Designing a minibinder against thiol peroxidase

Target, thiol peroxidase: MKKISLLSLFLFGIMSYNSTFAQERVITRGVEVSTNGYMPEVGVMAPDFSATDKGMNEVSLSSFKGKKVVLNIFPSLDTPTCALSVRHFNADAASLENTVVLCVSKDLPFAQSRFCSTEGLDRVIPLSVFRSEDFEKNYGLVITEGPMRGLTTRAVIVIDETGKIIYRQLVKNVSEEPDYQKALERLK

Starting binder: SLTAREALAEFRRRVPGLEVLEQKPNGLLFRFRGHVFALQAVPEVDEDELGGDVADLYVDYYLLFHEEQGQIAYADDLKVVVRVAKRRAQ

Folding the sequences together gives this model.
């Protein structure tokens, strides 16, 4: 079947629906703020995106198809909340068979090279989305208000070998840890 | 394991209050709670290869589009697509 042009149907007389009705709400420093959209649902194919690794190479999510993928998403590598527990979770998840952990933040790749060397784990990969338009558009996890605006919120996504999302958690209070036990249970 | 015909009928049943703007054998353009969406039920085999009605082919996967957000779902389970439509219409 040939696709009907959705552009012609949507441009004539359709009122723009404000994206504030299609966004996540999280708490930063005690204040509730919005993100730029919705986080993908469990059961969909994970939207592809390009990110930048520590060597300034572009890496796509789809290049990991065939492996279990954990997206460990956080505002910054250096937030006090998560340094030790994030490292423990990343190590536990990455030790599982056929599993990689992608540590996703808006940190520049230069900062990420130091994080990778302190982890000592090849299957824990820091990826910067500082210029990833697809991640921003499709994941709905960029904070849009307050002093943390422009950073990603805190979330965990588990993606199976076929690219399907099988677990997600949007952490309501950004300063709190994800439920790492639940995420590990989905991986095992 | 639904045909496109069955999938579109089931989607309409599960999303009460949608307004059909246009229906194709394996697609639905609709309004729901003030939002315009397009649902496409993509078959396992190409319509041209079989020569039959695409509405009677089994669906491989679904695509859901939102007028402003673009493609908002790619899934093999109709219930997932229903959930996304309801979430994005809030």
């Amino acid at each position: 079947m040939k696709k009907i042009s959705l552009l012609s149907l949507f441009l004539f007389g359709i009122m723009s629906y404000n994206s504030t009705f299609a966004q996540e709400r999280v708490i930063t420093r005690g204040v509730e703020v919005s993100t730029n959209g919705y986080m993908p649902e469990v059961g969909v194919m994970a939207p592809d995106f390009s990110a930048t690794d520590k060597g300034m190479n572009e890496v796509s999510l789809s290049s990991f198809k065939g492996k279990k993928v954990v997206l460990n998403i956080f505002p910054s590598l250096d937030t006090p909340t998560c340094a030790l527990s994030v490292r423990h979770f990343n190590a536990d998840a990455a030790s599982l068979e056929n599993t990689v952990v992608l540590c996703v933040s808006k940190d520049l790749p230069f900062a990420q090279s130091r994080f990778c060397s302190t982890e000592g784990l090849d299957r824990v990969i820091p990826l910067s989305v500082f210029r990833s338009e697809d991640f921003e558009k499709n994941y709905g996890l960029v904070i849009t208000e307050g002093p943390m605006r422009g950073l990603t919120t805190r979330a965990v996504i588990v993606i199976d070998e076929t690219g399907k999302i099988i677990y997600r958690q949007l952490v309501k209070n950004v300063s709190e840890e994800p439920d790492y036990q639940k995420a590990l249970e989905r991986l095992k | 394991s639904l045909t496109a015909r069955e999938a579109l009928a089931e989607f309409r049943r599960r999303v009460p209050g949608l307004e059909v703007l246009e229906q194709k054998p394996n697609g639905l353009l609709f309004r729901f709670r003030g939002h315009v969406f397009a649902l496409q039920a993509v078959p396992e085999v190409d319509e041209d290869e079989l020569g039959g009605d695409v509405a009677d082919l089994y669906v491989d996967y679904y695509l859901l589009f939102h007028e402003e957000q673009g493609q908002i779902a790619y899934a093999d389970d109709l219930k997932v697509v229903v959930r996304v439509a309801k979430r994005r219409a809030q």

Every structure and every gain or loss in binding described here is a computational prediction, unconfirmed by experiment.

1. What happens when the starting binder takes Lys24Gln, Glu67Leu, Glu68Asn and Tyr74Met? The mutant ranks better and becomes the working design. The binder's two loop glutamates only grazed the target, but in a shifted pose Leu67 rests against target Phe10 and Tyr17, and Asn68 hydrogen-bonds to target Ser19. Binder Gln24 newly reaches target Leu6, while Met74 keeps the tyrosine's backbone hydrogen bond and packing with target Met45. Shedding charge beside a largely hydrophobic stretch probably helps, though no single substitution can take the credit.

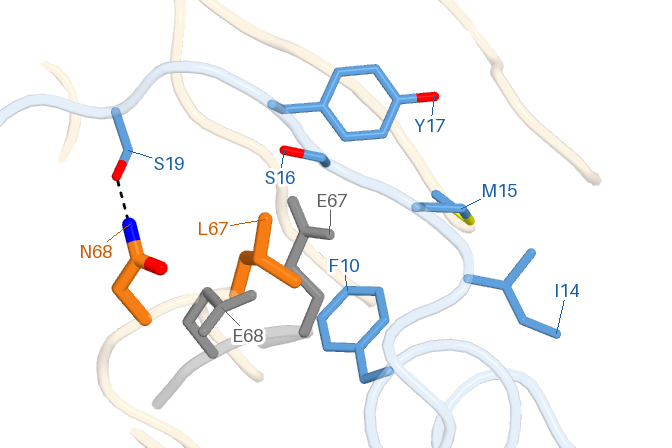
Glu67Leu and Glu68Asn near target Phe10, Tyr17 and Ser19, with old side chains gray, new ones orange and target residues blue. Each close-up shows one of several predicted models, with close polar atoms joined by dashes; the description keeps to bonds found in a majority of the models.

2. How does the working design respond to Leu29Phe, Met74Phe, Arg87Ala and Arg88Asp? It ranks far worse, with no reliable pose, so the substitutions are dropped. In the binder's second helix, Arg87 had formed a salt bridge with target Glu41, and both arginines had touched target Tyr38. Making this region more negative beside a glutamate is a plausible cost, although the phenylalanines may also fit poorly against target Phe10 and Met45.

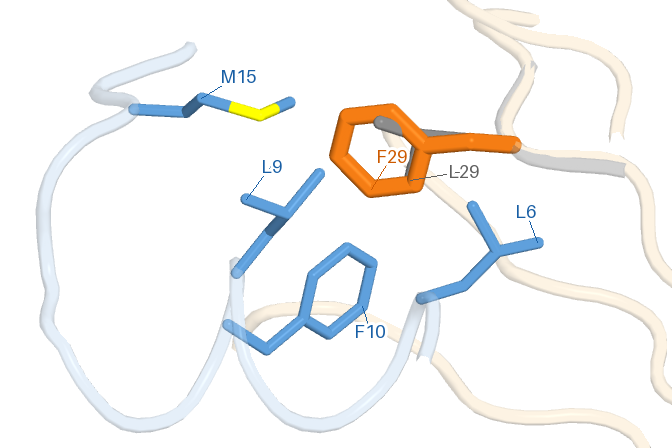
Leu29Phe, overlaid on the earlier pose, with target Leu6, Leu9, Phe10 and Met15.

3. What do Val36Ile and Val80Gln do together? The calculation strongly disfavors the pair and cannot place the binder with confidence, so neither is kept. Binder Val36, on the third strand, had leaned on target Tyr17, and Val80, in the second helix, on target Gly43. Packing against glycine means lying close to the backbone, which may leave little room for a long, polar glutamine. The larger isoleucine could also contribute.

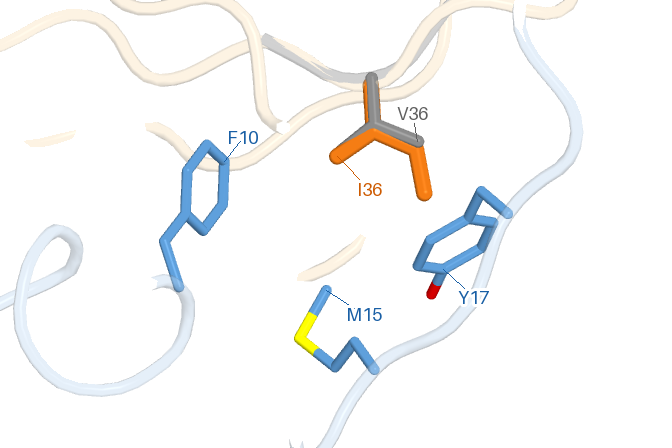
Val36Ile, overlaid on the earlier pose, with target Phe10, Met15 and Tyr17.

4. Where does a mutant with Leu21Met, Glu22Pro, Met74Arg and Ala75Asp land? It ranks far worse, yields no trustworthy complex and is discarded. Binder Glu22 had touched target Leu9, and proline, lacking a backbone NH, could distort the first strand there. On the fifth strand, the new arginine and aspartate would bring charges toward target Val44 and Met45, both nonpolar. Either effect might explain the result.

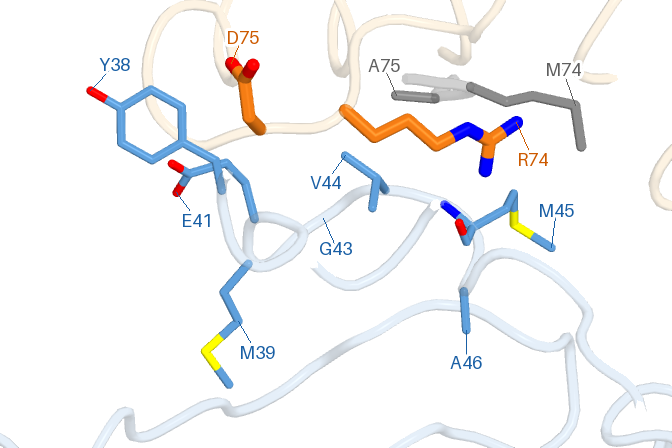
Met74Arg and Ala75Asp, overlaid on the earlier pose, with target Gly43, Val44 and Met45.

5. How does Leu29Trp fare alone? It ranks worse, and leucine stays. From the binder's second strand, leucine touches target Phe10, whereas tryptophan reaches both Leu9 and Phe10, and the pose moves. The bulky ring may gain its contact at the expense of the overall fit: touching more of the target does not guarantee better predicted binding.

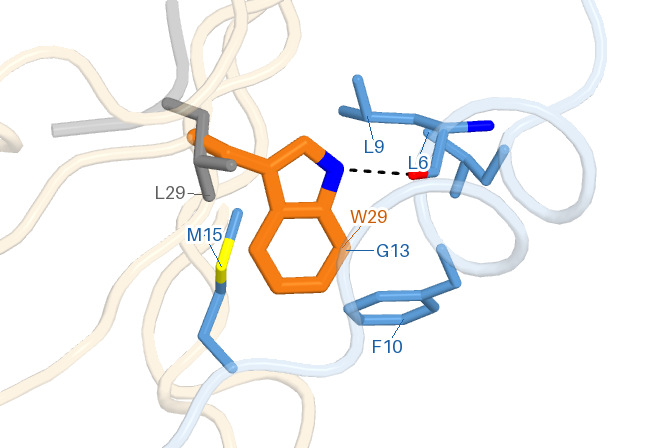
Leu29Trp with target Leu6, Leu9, Phe10, Gly13 and Met15.

6. What comes of Ile72Pro, on the binder's fifth strand? This mutant ranks far better and becomes the working design. Neither side chain holds a lasting contact with the target, so direct contacts do not explain the gain. The pose shifts, however: binder Gln24 meets target Phe10, binder Leu29 meets target Tyr17, and binder Arg31 hydrogen-bonds to the backbone of target Asn18. Proline restricts backbone rotation and may shape the binder so that other residues sit better.

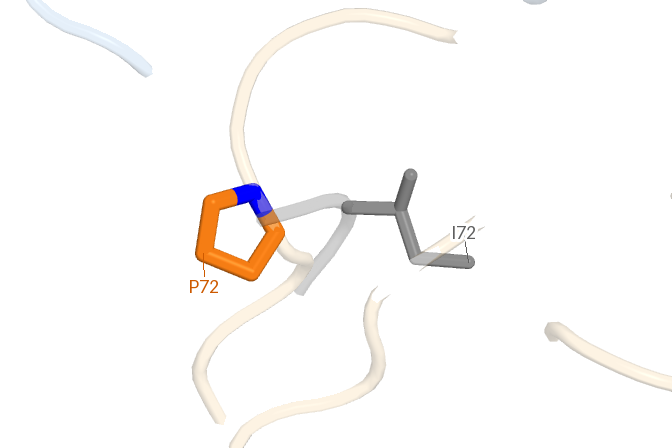
Ile72Pro, with no target residue near enough to be drawn.

7. What is the effect of Ala38Val, Glu47Gly, Gln69Met and Ala75Gly? The set is disfavored and left behind. Binder Val38 gains a contact with target Phe10. In the binder's loop, Met69 keeps the glutamine's packing on target Phe21 and Ala22 and adds Tyr38, but loses the hydrogen bond to the Ala22 backbone. Elsewhere, binder His66 gains a hydrogen bond to target Thr20, while binder Gln71 loses one to target Asn138. These trades reveal no clear cause, and the glycines may also loosen the binder.

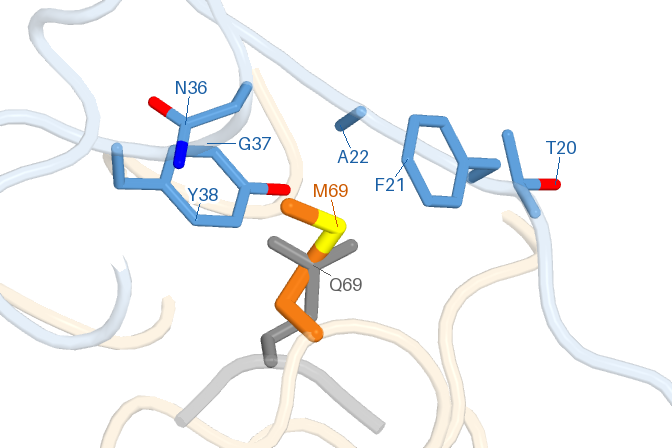
Gln69Met with target Thr20, Phe21, Ala22 and Tyr38.

8. How do Gln40Met, Pro43Leu, Leu50Glu and Asp76Asn work out? They rank far worse, leaving the pose uncertain, and the working design stands. Binder Gln40 had rested on target Leu6, while Pro43 and Leu50 only brushed the target near Ile4. Asparagine cannot reproduce the salt bridge from binder Asp76 to target Lys164, but replacing a proline and a leucine might equally disturb the binder's own structure.

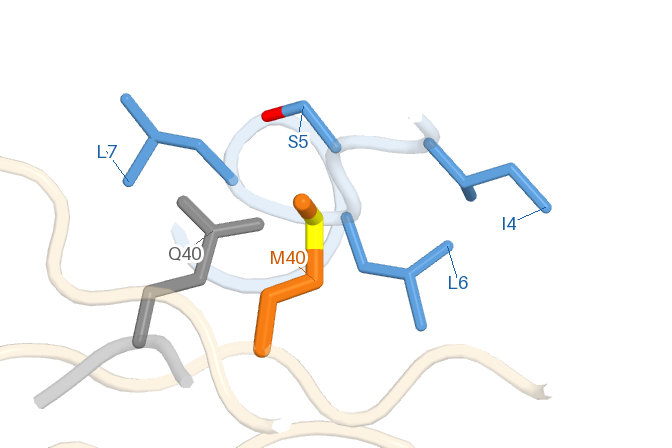
Gln40Met, overlaid on the earlier pose, with target Ile4, Ser5, Leu6 and Leu7.

9. What if Ala38Val is paired with Gln69Ser? The calculation favors this mutant, and both substitutions join the working design. Where alanine made no steady contact, binder Val38 presses on target Leu9 and Phe10, a natural match for a small hydrophobic strand residue. Binder Ser69 gives up the glutamine's contacts with target Phe21 and Ala22 and touches Tyr38 instead. As the pose adjusts, binder Leu29 moves from target Tyr17 to Phe12. Valine also appeared in the disfavored seventh mutant, so it cannot be credited alone.

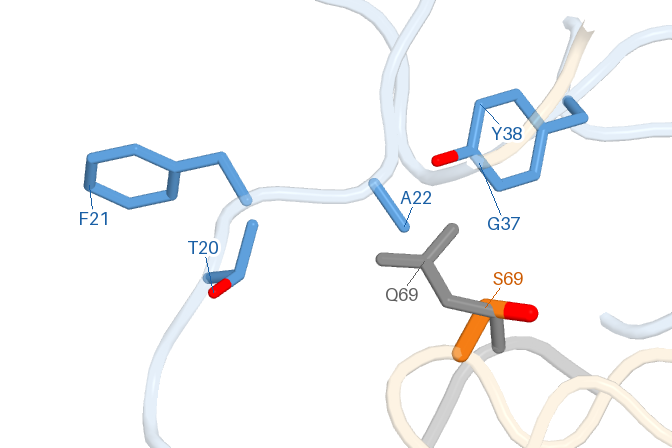
Gln69Ser with target Thr20, Phe21, Ala22, Gly37 and Tyr38.

10. What does Arg88Asn do near the end of the binder's second helix? It ranks worse, so arginine is retained. Arg88 lies against target Tyr38, makes a backbone hydrogen bond to it and forms a salt bridge with target Glu41. Asparagine preserves only the packing, and neighboring binder Arg87 loses its hydrogen bond to target Met39. Length and positive charge both seem useful here.

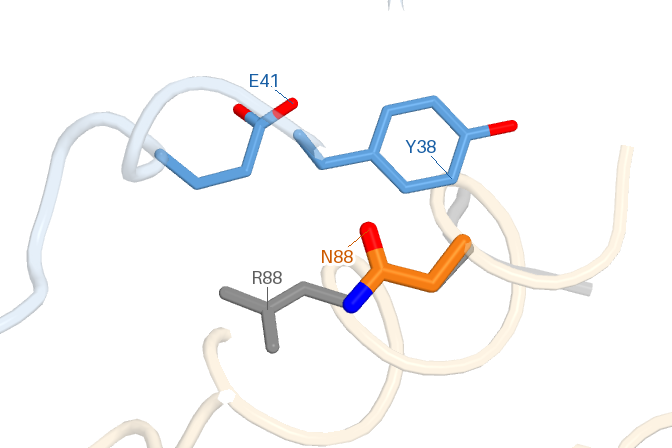
Arg88Asn with target Tyr38 and Glu41.

11. How does the calculation treat Leu28Ile? The ranking is about the same, and the working design keeps leucine. Either side chain, on the binder's second strand, only skims target Leu9. Exchanging similar hydrophobic residues at the fringe of the interface apparently matters little.

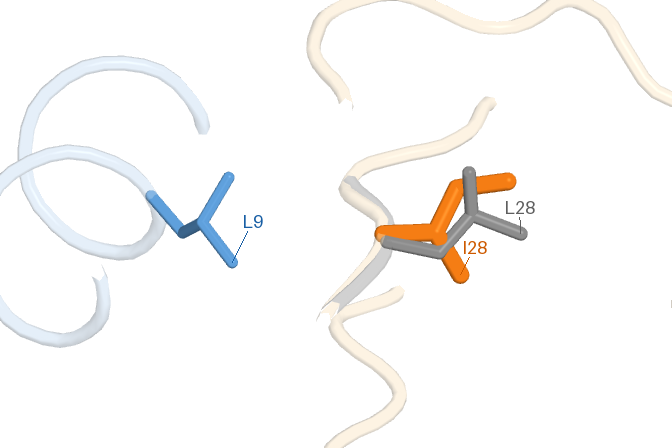
Leu28Ile with target Leu9.

12. What follows from Arg83Ile with Arg88Thr? The pair is heavily disfavored, gives no dependable pose and is set aside. Binder Arg83 had hydrogen-bonded to the backbone of target Val42, which an isoleucine side chain cannot do, and threonine cannot replace the salt bridge from binder Arg88 to target Glu41. Both newcomers also branch at the beta carbon, which tends to suit helices poorly. Their separate shares in the loss are unknown.

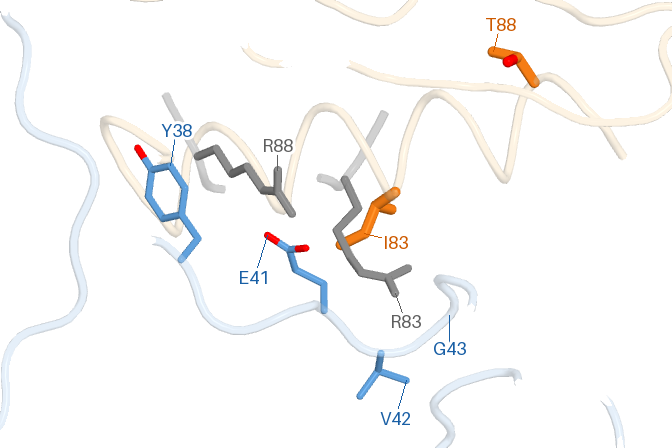
Arg88Thr and Arg83Ile, overlaid on the earlier pose, with target Tyr38, Glu41, Val42 and Gly43.

13. Where does Asp76Glu leave the design? It ranks roughly level, and aspartate stays. The longer loop side chain keeps its charge but loses the salt bridge to target Lys164, and binder Gln24 and Leu29 also shed some packing. That bridge therefore looks dispensable, which suggests that its loss alone does not explain the eighth mutant.

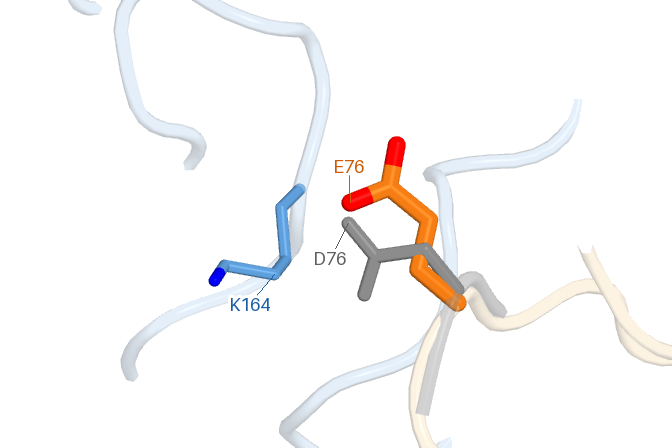
Asp76Glu with target Lys164.

14. How do Gln24Leu, Asn68Gln, Arg87Asp and Arg88Phe perform as a group? They rank far worse, with no convincing placement on the target, and none is adopted. Binder Arg87 had paired with target Glu24 and Glu41, so aspartate would probably be repelled, while phenylalanine removes the charge of Arg88. Other contacts are at stake too: binder Gln24 had touched target Ile4 and Leu9, and binder Asn68 had engaged target Tyr17 and the Asn18 backbone.

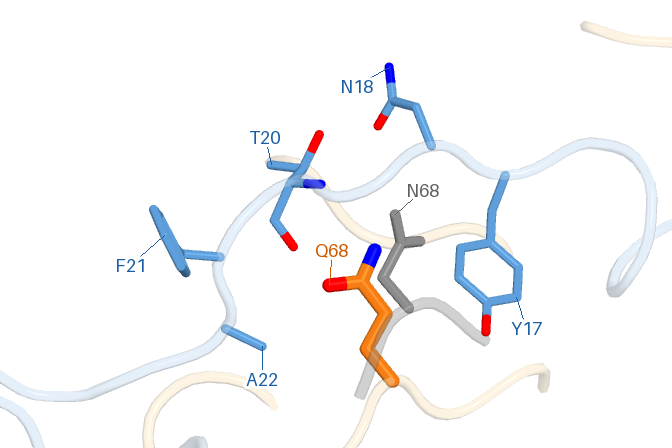
Asn68Gln, overlaid on the earlier pose, with target Tyr17, Asn18 and Thr20.

15. What happens with Gln71His, on the binder's fifth strand? This substitution ranks far worse, and glutamine remains. Gln71 nestles against target Gly37 and Tyr38 and hydrogen-bonds to the backbones of target Tyr38 and Asn138. Histidine only just reaches Asn138, and binder Ser69 also loses touch with Tyr38. A rigid ring probably cannot place its polar atoms where the flexible amide does.

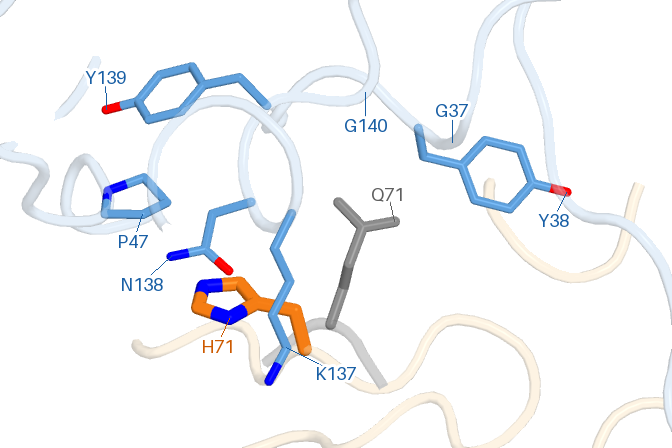
Gln71His with target Gly37, Tyr38 and Asn138.

The best design overall is the ninth mutant, which carries Lys24Gln, Ala38Val, Glu67Leu, Glu68Asn, Gln69Ser, Ile72Pro and Tyr74Met. It ranks far better than the start, and its interface is predicted with confidence.

Final sequence: SLTAREALAEFRRRVPGLEVLEQQPNGLLFRFRGHVFVLQAVPEVDEDELGGDVADLYVDYYLLFHLNSGQPAMADDLKVVVRVAKRRAQ

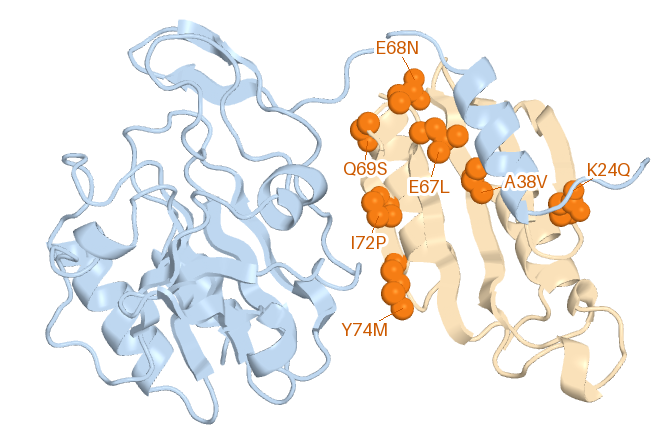
The final complex, with the target pale blue, the binder pale orange and side chains that differ from the start as orange spheres.

So what does this target want? The predictions favor medium-sized hydrophobic side chains against the target stretch from Leu9 to Tyr17, supplied by binder Leu29, Val36, Val38 and Leu67, with Phe65 alongside and neutral, polar Asn68 and Ser69 nearby. They favor glutamine at binder position 71 for hydrogen bonds to the target backbone, and proline at 72, apparently for shape. Binder Met74 pairs backbone to backbone with target Met45. On the binder's second helix, the favored design keeps a compact Val80 against target Gly43, Arg83 at the backbone of target Val42, and Arg87 and Arg88 facing target Glu41.

In the binder, the predictions disfavor histidine at 71 strongly, and tryptophan at 29 and asparagine at 88 as well. Every mutant that removes one of those helix arginines ranks worse or far worse, though only Arg88 is tested alone. The conservative Leu28Ile and Asp76Glu are tolerated but bring no predicted gain.